# A three-helix minibinder on thiamine diphosphokinase

The starting design was a 75-residue minibinder whose three helices lay against thiamine diphosphokinase from Halolactibacillus, across a surface made of strands, loops and part of a helix.

Target sequence: MTIYGIVAGGPEVLLPDLTQETIDIWIGCDRGCHYILKAHLALDLAIGDFDSVSEDILEEIKQEAKSVIVYPSDKDDSDLELAIKAVDLKAGDQMVFYGVTGGRLDHAWVNVGLLKRLAMQGFQVKMVDAHHKVSFYLPGHYTLYRQSEDYLSLLPLTAKVTGVSLTGFKYPLKHAVLTEGSSLSLSNQLIEPYGSISFQSGILMVISAKEL

Starting binder sequence: FNEREEEYLKSLEKQLESNEKYFEEMKEKGEPDEKFEKEIEILREYLKLIKEAKDEEEFEKLAKKYREKLEEVLQ

This is the structural model for those sequences.
């Protein structure tokens, strides 16, 4: 099983410390390649048209990356879609996306849809920035361990998420239905050392957010 | 199979056990979901077949088939 870290070109100030992330293979998209190199991490694959990086940075990328894929800027697929295709995900592989928040909202929206599709195929996928961790859940029962005082928001990615039970949370639920746009599932917290999330239908996005 | 494949299989077995236990709870409440039951059956069948995989090629073929079935039931 391989954990892939994909770093896109979103605002650098919103990146976590990449050196503390548990990643086996680093993939950079455009400016994301530079972020990986600045962190002194191995750049296993560089993907993009590289029209937004300086000539000096592009030369460094070409010298330091283990593999480089350059494509014309008029391609239909996004950098993330191309990175996913290039990886050829295997059973038990995981993907963590960095540098995909805080920029254009339309890109962030499309990226949520892309990750939902990967999650529906049984892949473990996450988005991470300095303030948020975003996870995707299929129907089932999941044990959670309290590791922080973060707020947990449960956001349906389908019209409904049914049979919802939360244990160990400040606001517990038992066999509830979550619907799009409901505030019922926002800003919850684990208040016990561990708890659980369970549901029978729908797709659930869970956002862990640091309190400012 | 190697150590990483064994850890992957163990994680799926734990997930199956958790899902089965939760599904039985929903049955007892009188609220079982047919699609969730099918998701559990797909995972159960996958685990049965993939434990008998002879090599990495067969392992990945079974995994791809599982992912296709899973995506179909979740739509």
């Amino acid at each position: 099983m391989t954990i892939y870290g994909i770093v896109a070109g979103g605002p650098e100030v919103l990146l976590p410390d990449l050196t503390q992330e548990t990643i086996d293979i680093w993939i950079g998209c455009d400016r994301g390649c530079h972020y990986i190199l600045k962190a002194h991490l191995a750049l296993d694959l560089a993907i993009g048209d590289f029209d937004s990086v300086s000539e000096d940075i592009l030369e460094e990328i070409k010298q330091e990356a283990k593999s480089v894929i350059v494509y014309p800027s008029d391609k239909d697929d996004s950098d993330l879609e191309l990175a996913i295709k290039a990886v050829d995900l295997k059973a038990g592989d995981q993907m963590v996306f960095y540098g995909v928040t805080g920029g254009r909202l339309d890109h962030a929206w499309v990226n949520v849809g892309l990750l939902k599709r990967l999650a529906m195929q049984g892949f473990q996928v996450k988005m991470v920035d300095a303030h948020h961790k975003v996870s995707f859940y299929l129907p089932g029962h999941y044990t959670l361990y309290r590791q922080s005082e973060d707020y947990l928001s449960l956001l349906p990615l389908t019209a409904k998420v049914t049979g919802v039970s939360l244990t160990g949370f400040k606001y517990p639920l038992k066999h509830a239905v979550l619907t799009e746009g409901s505030s019922l599932s926002l800003s919850n917290q684990l208040i016990e050392p561990y708890g659980s999330i369970s549901f029978q239908s729908g797709i659930l996005m869970v956002i862990s957010a640091k309190e400012l | 199979f190697n150590e990483r494949e064994e850890e992957y299989l163990k994680s799926l077995e734990k997930q199956l056990e958790s899902n089965e236990k939760y599904f039985e709870e929903m049955k007892e409440k009188g609220e079982p979901d047919e699609k969730f039951e099918k998701e559990i059956e797909i995972l159960r069948e996958y685990l049965k077949l993939i434990k008998e995989a002879k090599d990495e090629e067969e392992f990945e073929k079974l995994a791809k088939k599982y992912r296709e079935k899973l995506e179909e039931v979740l739509q």

Near the beginning of binder helix 1, Arg4 touched target Met1 and formed a salt bridge with target Asp24, while Tyr8 rested against target Met1, Ala91 and Gly92. Farther along, the helix met the target's strands. Binder Gln15 and Asn19 hydrogen-bonded to the backbone of target His141, and binder Tyr22 lay across target His141, Ser198, Phe199 and Gln200, with a hydrogen bond to the backbone of Gly163.

The binder loop that followed met target Gln200, and helix 2 covered target Pro139. Helix 3 ran from target Lys90 and Ala91 to a largely nonpolar patch around Met120 and Leu138.

Every structure here was predicted, and each verdict on binding came from scoring those models rather than from measurement. Each variant was compared with the reference, meaning the best design up to that point.

## The loop at target Gln200 and the surrounding helices

The first variant combined Phe36Ile and Glu60Val, and it underperformed the starting design in silico. Binder Phe36, in helix 2, had spread its ring over target Pro139, Gly140 and Gln200. Binder Glu60, in helix 3, had lain against target Lys90 and hydrogen-bonded to the backbone of Ala91. The variant sat differently, with Ile36 finding no lasting partner and Val60 meeting target Ile191. The loss of the flat ring, the carboxylate or both could have released the original arrangement.

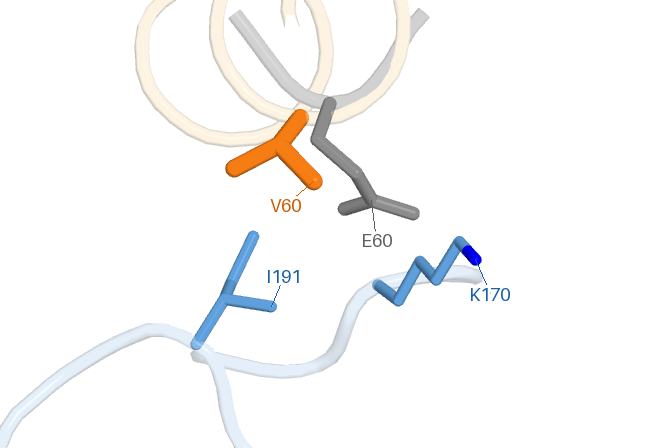
Glu60Val near target Lys170 and Ile191, with the old binder laid onto the new pose; the old side chain is gray, the new one orange and target residues blue. Throughout, dashed lines are the polar contacts of just the one model drawn; the discussion ignores those that don't recur across predictions.

Asp33Glu, made alone on the starting design, was predicted to weaken binding greatly. In the binder loop, Asp33 had leaned on target Gln200 and hydrogen-bonded to it through its own backbone. Glu33 kept no stable contact, and the binder adopted another pose. Glutamate preserves the charge and adds just one methylene group, so in this sequence even a conservative swap was enough to change the modelled placement.

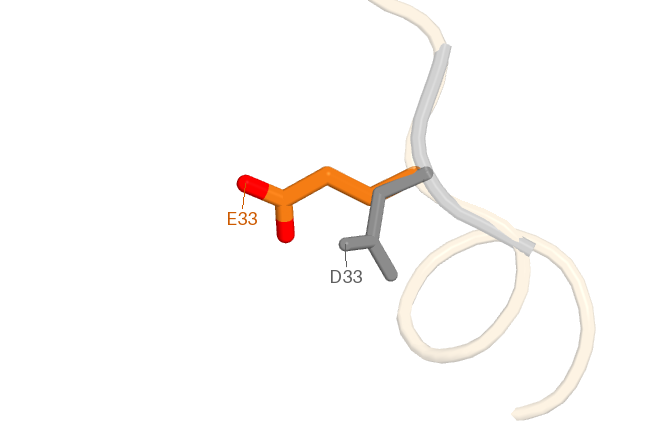
Asp33Glu, with the old binder laid onto the new pose and no target residue near enough to draw.

The predicted effect of Arg67Val with Gln75Tyr was strongly negative. Binder Arg67 had reached from helix 3 to target Gln121 and Phe123, whereas the terminal Gln75 only grazed target Met120. The variant could not be placed on the target with confidence. Valine lacks arginine's reach and is less favorable in helices, which offered a plausible explanation, although the new tyrosine might also have contributed.

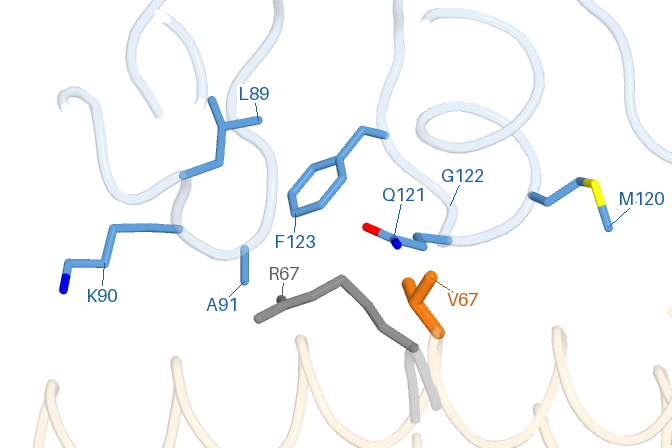
Arg67Val laid onto the reference pose, among target residues including Met120, Gln121 and Phe123.

A variant carrying Glu25Lys and Ala63Asn was far inferior by the score. Binder Glu25, in helix 1, had no persistent target contact, and Ala63, in helix 3, merely brushed target Ala91. Those contacts did not explain why no reliable pose emerged. Asparagine might have crowded the target loop or unsettled its own helix, and the charge reversal could also have mattered. The starting design remained the reference.

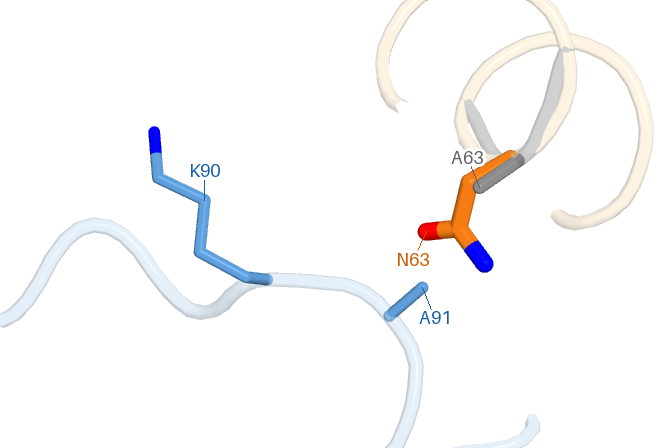
Ala63Asn laid onto the reference pose, beside target Lys90 and Ala91.

Arg4Ser together with Asp33Glu outperformed the starting design in silico. Binder Ser4 gave up the salt bridge to target Asp24 but still touched Met1 and hydrogen-bonded to its backbone. Binder Glu33 preserved the interactions with target Gln200 and added hydrogen bonds to Thr162 and Ser201, whose hydroxyl groups make natural partners for a carboxylate with a longer reach.

Reach could not be the whole explanation, because Asp33Glu alone had fared much worse. The comparison showed that Arg4Ser mattered when glutamate occupied position 33, though the contacts did not reveal why, and serine was never tried alone. Both swaps were carried forward in the new reference.

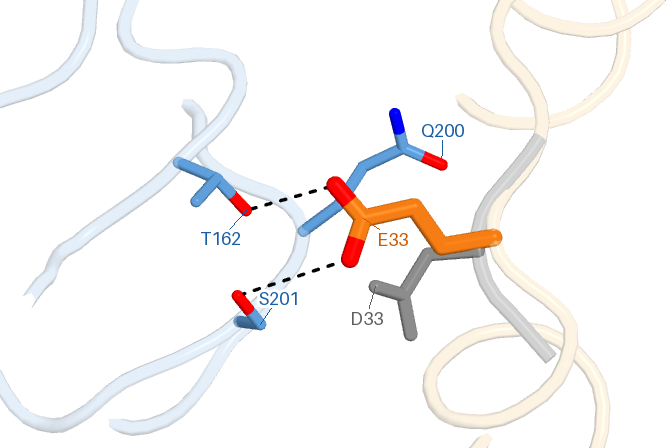
Asp33Glu with target Thr162, Gln200 and Ser201.

## The patch around target Leu138 and the loops at Met1 and Ala91

On this background, Phe23His with Leu70Phe was predicted to be harmful. Binder Phe23, in helix 1, had made glancing contact with target Gln200, which histidine did not maintain. In helix 3, Leu70 had nestled against target Leu138, but Phe70 only skimmed Met120. The rigid ring may have fitted that nonpolar surface less well than leucine, although its effect could not be separated from the histidine's.

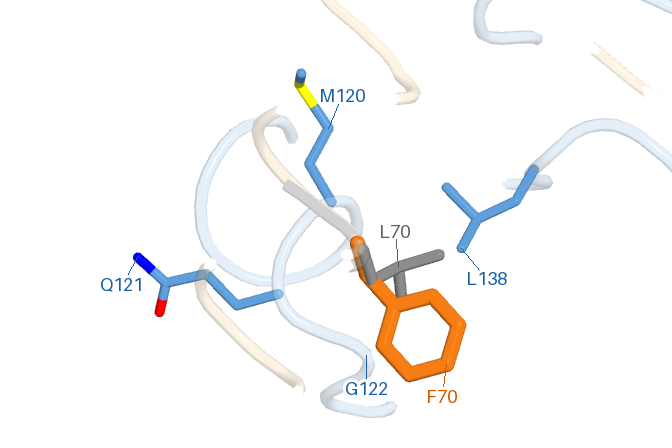
Leu70Phe with target Met120, Gln121, Gly122 and Leu138.

Pairing Ser4Ala with Phe59Leu gave a variant that underperformed badly in silico. Binder Ser4 had engaged target Met1, and Phe59, in helix 3, had rested on target Ala91. With no trustworthy pose for the variant, new contacts could not be assigned. One swap removed a hydroxyl and the other an aromatic ring at the same end of the interface, so either might have loosened it.

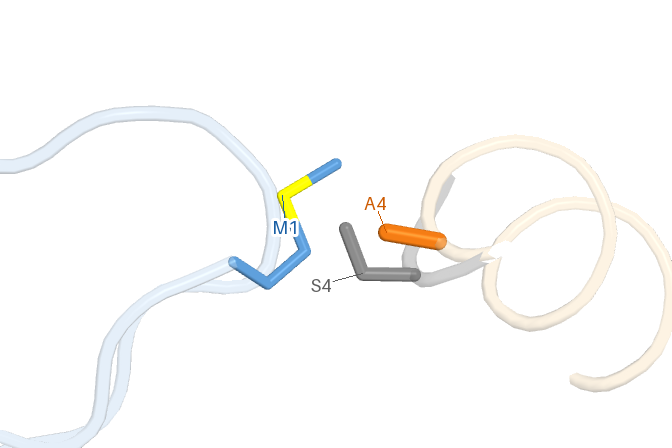
Ser4Ala laid onto the reference pose, next to target Met1.

The single swap Tyr8Phe had a large negative predicted effect. Binder Tyr8 had covered target Met1, Ala91 and Gly92, and with phenylalanine the binder's placement became uncertain. Since the two side chains differ only by a hydroxyl, that group appeared to matter. Tyr8 had shown no hydrogen bond to the target, however, so the contacts left the reason open.

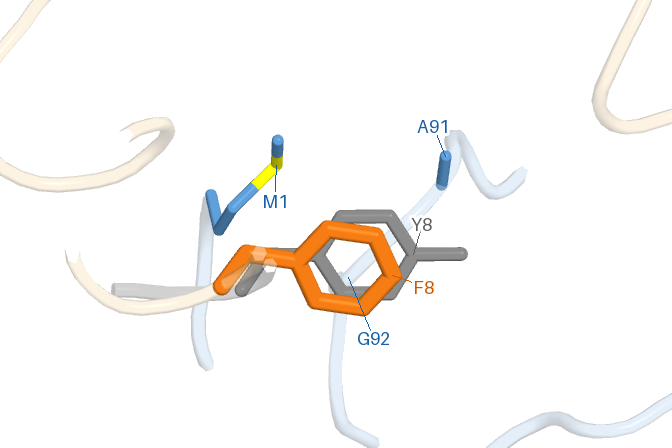
Tyr8Phe laid onto the reference pose, with target Met1, Ala91 and Gly92.

Glu60Trp was predicted to weaken binding sharply. The binder's glutamate had suited its surroundings, placing a negative charge by target Lys90 and hydrogen-bonding to the backbone of Ala91. The tryptophan variant yielded no dependable pose. Its bulky, neutral ring probably could not reproduce that polar fit against the target loop.

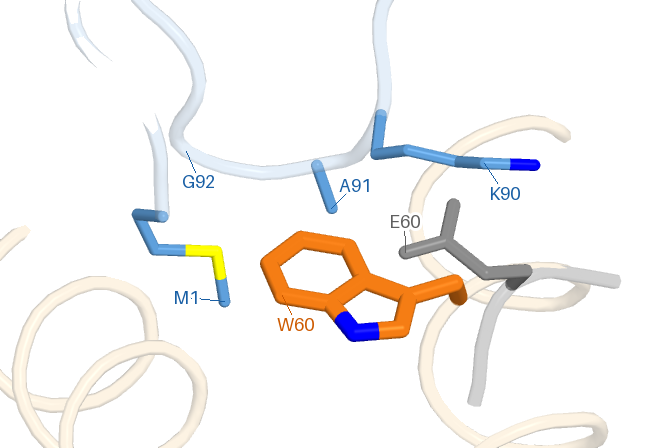
Glu60Trp laid onto the reference pose, with target Met1, Lys90, Ala91 and Gly92.

Arg67Glu and Leu74Val, both in helix 3, together left the design far inferior by the score. Binder Arg67 had lain along target Gln121 and Phe123, and Leu74 against Met120, Leu138 and Pro139. The variant had no well-defined position on the target. Both swaps shortened a side chain and one reversed a charge, so lost packing was a reasonable guess. Like the earlier valine at position 67, though, this glutamate came with a second swap and could not be blamed alone.

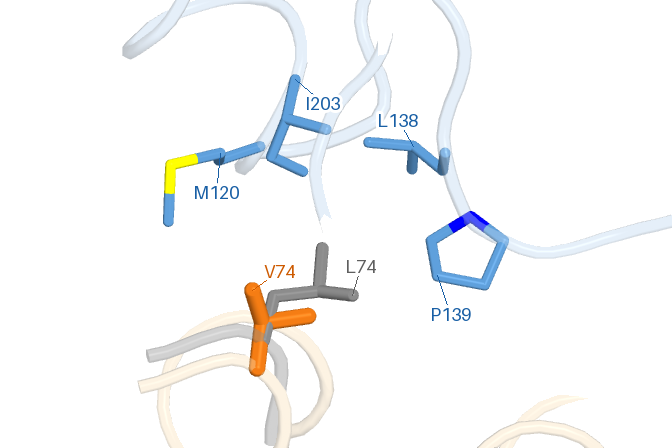
Leu74Val laid onto the reference pose, facing target Met120, Leu138, Pro139 and Ile203.

## Aromatic side chains and the surface around target Gln200

Tyr8Phe, now joined by Pro32Arg, was predicted to be very harmful. Binder Phe8 lost tyrosine's contacts with the target loops, and Arg32 found no regular partner where proline had lightly touched target Gln200. The binder shifted, breaking the backbone hydrogen bonds from its Glu31 and Glu33 to Gln200, as well as the bond from Glu33 to target Thr162. Proline may have helped shape the binder loop, but Tyr8Phe had already caused a large setback by itself.

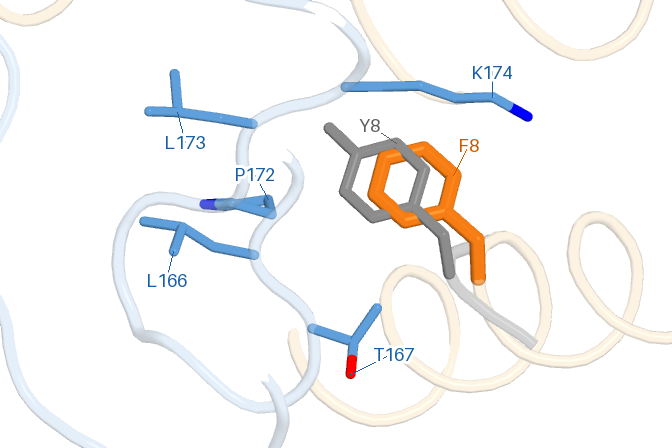
Tyr8Phe, with the old binder laid onto the new pose, near target Leu166, Thr167, Pro172, Leu173 and Lys174.

The combination of Ser4Ala and Phe36Glu underperformed in silico by a wide margin. It altered the binder's contact point at target Met1 and put a charge where a ring had covered target Pro139, Gly140 and Gln200. No convincing pose was found. Burying a carboxylate against proline would be expected to cost favorable interactions with water, although Ser4Ala, present in an earlier poor variant too, remained a suspect.

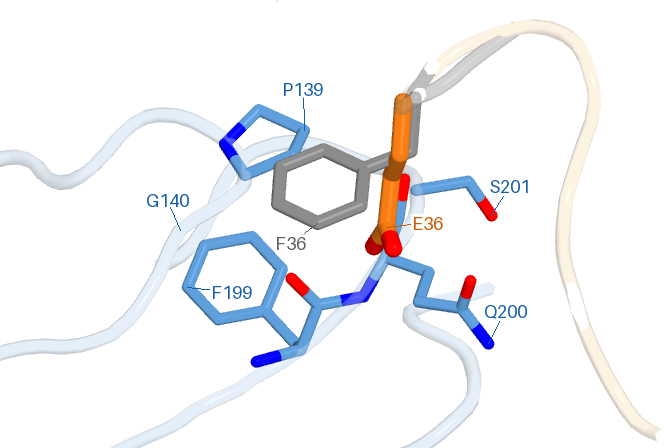
Phe36Glu laid onto the reference pose, with target Pro139, Gly140, Phe199, Gln200 and Ser201.

Phe23Tyr was predicted to be harmless, coming out about level with the reference. Tyrosine grazed target Gln200 just as phenylalanine had, suggesting that this edge of the interface had room for a hydroxyl but little use for it. The swap was not kept.

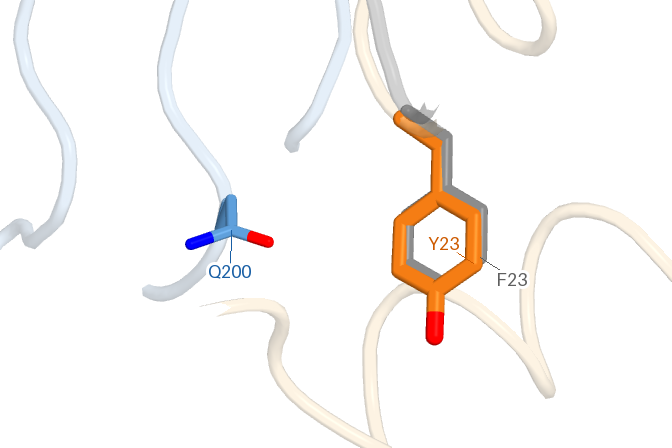
Phe23Tyr beside target Gln200.

## Helix 3 and the loop beside the target's strands

By the score, Glu60Met was greatly inferior to the reference. Where binder Glu60 had engaged target Lys90 and Ala91, methionine left no credible pose to inspect. Methionine is flexible and close to glutamate in size, so bulk alone was an unlikely explanation at this position. Valine, tryptophan and methionine all lacked the carboxylate, which pointed to its charge or hydrogen bonding as the useful feature.

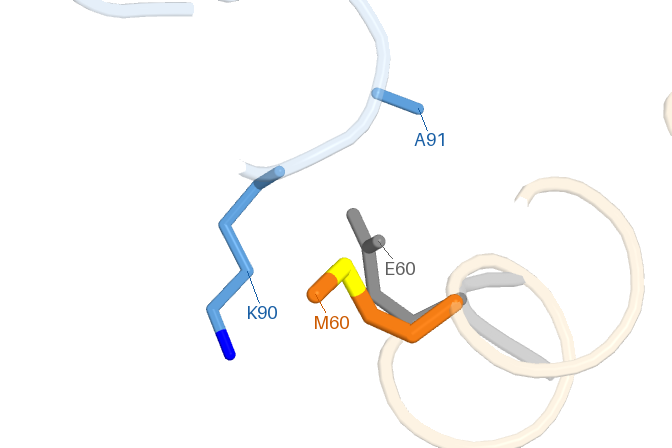
Glu60Met laid onto the reference pose, beside target Lys90 and Ala91.

For Leu70Gly, the predicted effect was heavily negative. The binder lost leucine's contact with target Leu138 and settled differently, with Gly70 only just reaching target Lys174. Glycine removes the nonpolar side chain and tends to destabilize helices. Taken with the earlier phenylalanine variant, this suggested that position 70 needed a medium-sized hydrophobic residue, for the interface, the binder's fold or both.

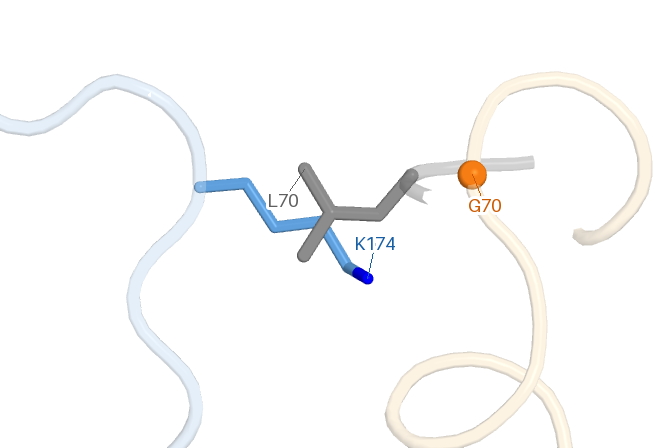
Leu70Gly near target Lys174, with the old binder laid onto the new pose.

Glu31Leu was predicted to strengthen binding. Binder Glu31 had hydrogen-bonded to target Gln200 through its backbone, so the side chain could change without sacrificing that bond. Leucine retained it and also settled against target His175, while binder Tyr22 gained contact with target Gly140. The benefit probably came from laying a nonpolar side chain against the histidine while preserving the loop's attachment. This variant became the reference.

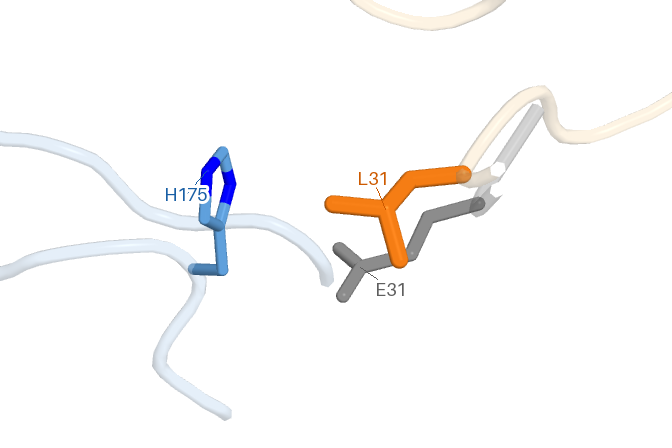
Glu31Leu with target His175.

## The whole interface

The best design overall carried Arg4Ser, Glu31Leu and Asp33Glu. It outperformed the starting design in silico, and its interface was predicted with confidence.

Final binder sequence: FNESEEEYLKSLEKQLESNEKYFEEMKEKGLPEEKFEKEIEILREYLKLIKEAKDEEEFEKLAKKYREKLEEVLQ

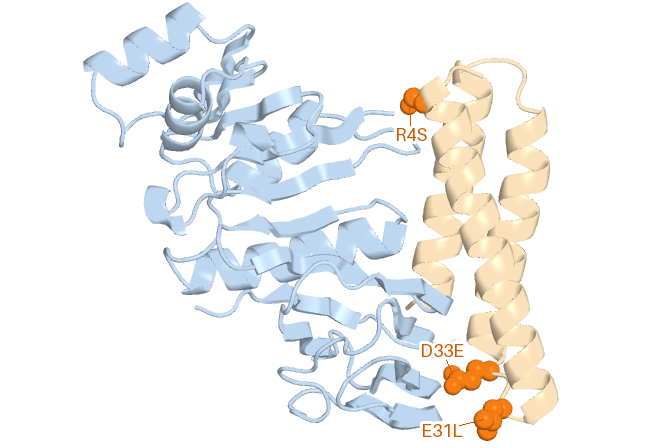
The final complex, with the target pale blue, the binder pale orange and the side chains that differ from the start shown as orange spheres.

At the target's strands, the predictions favored a binder loop that held Gln200 through its backbone, with a nonpolar Leu31 against target His175 and Glu33 reaching target Thr162. That glutamate was favored with the small, polar Ser4, but not with Arg4. Binder Gln15, Ser18, Asn19 and Tyr22 supplied hydrogen bonds to the target backbone, though no swap tested them.

At the target's Met1 and Ala91 loops, the clearest preferences were for tyrosine at binder position 8 and glutamate at 60. Leucine was preferred at 70, even though it was not among the final design's main target contacts. Paired swaps gave more tentative support to aromatic rings at 36 and 59, a long arginine at 67 and leucine at 74, where it covered target Met120, Leu138 and Pro139.

The predictions argued against removing the hydroxyl of binder Tyr8, making position 60 hydrophobic or putting glycine at 70. They favored adding side-chain contacts along the binder loop while leaving its backbone hydrogen bonds and the packing of the helices intact.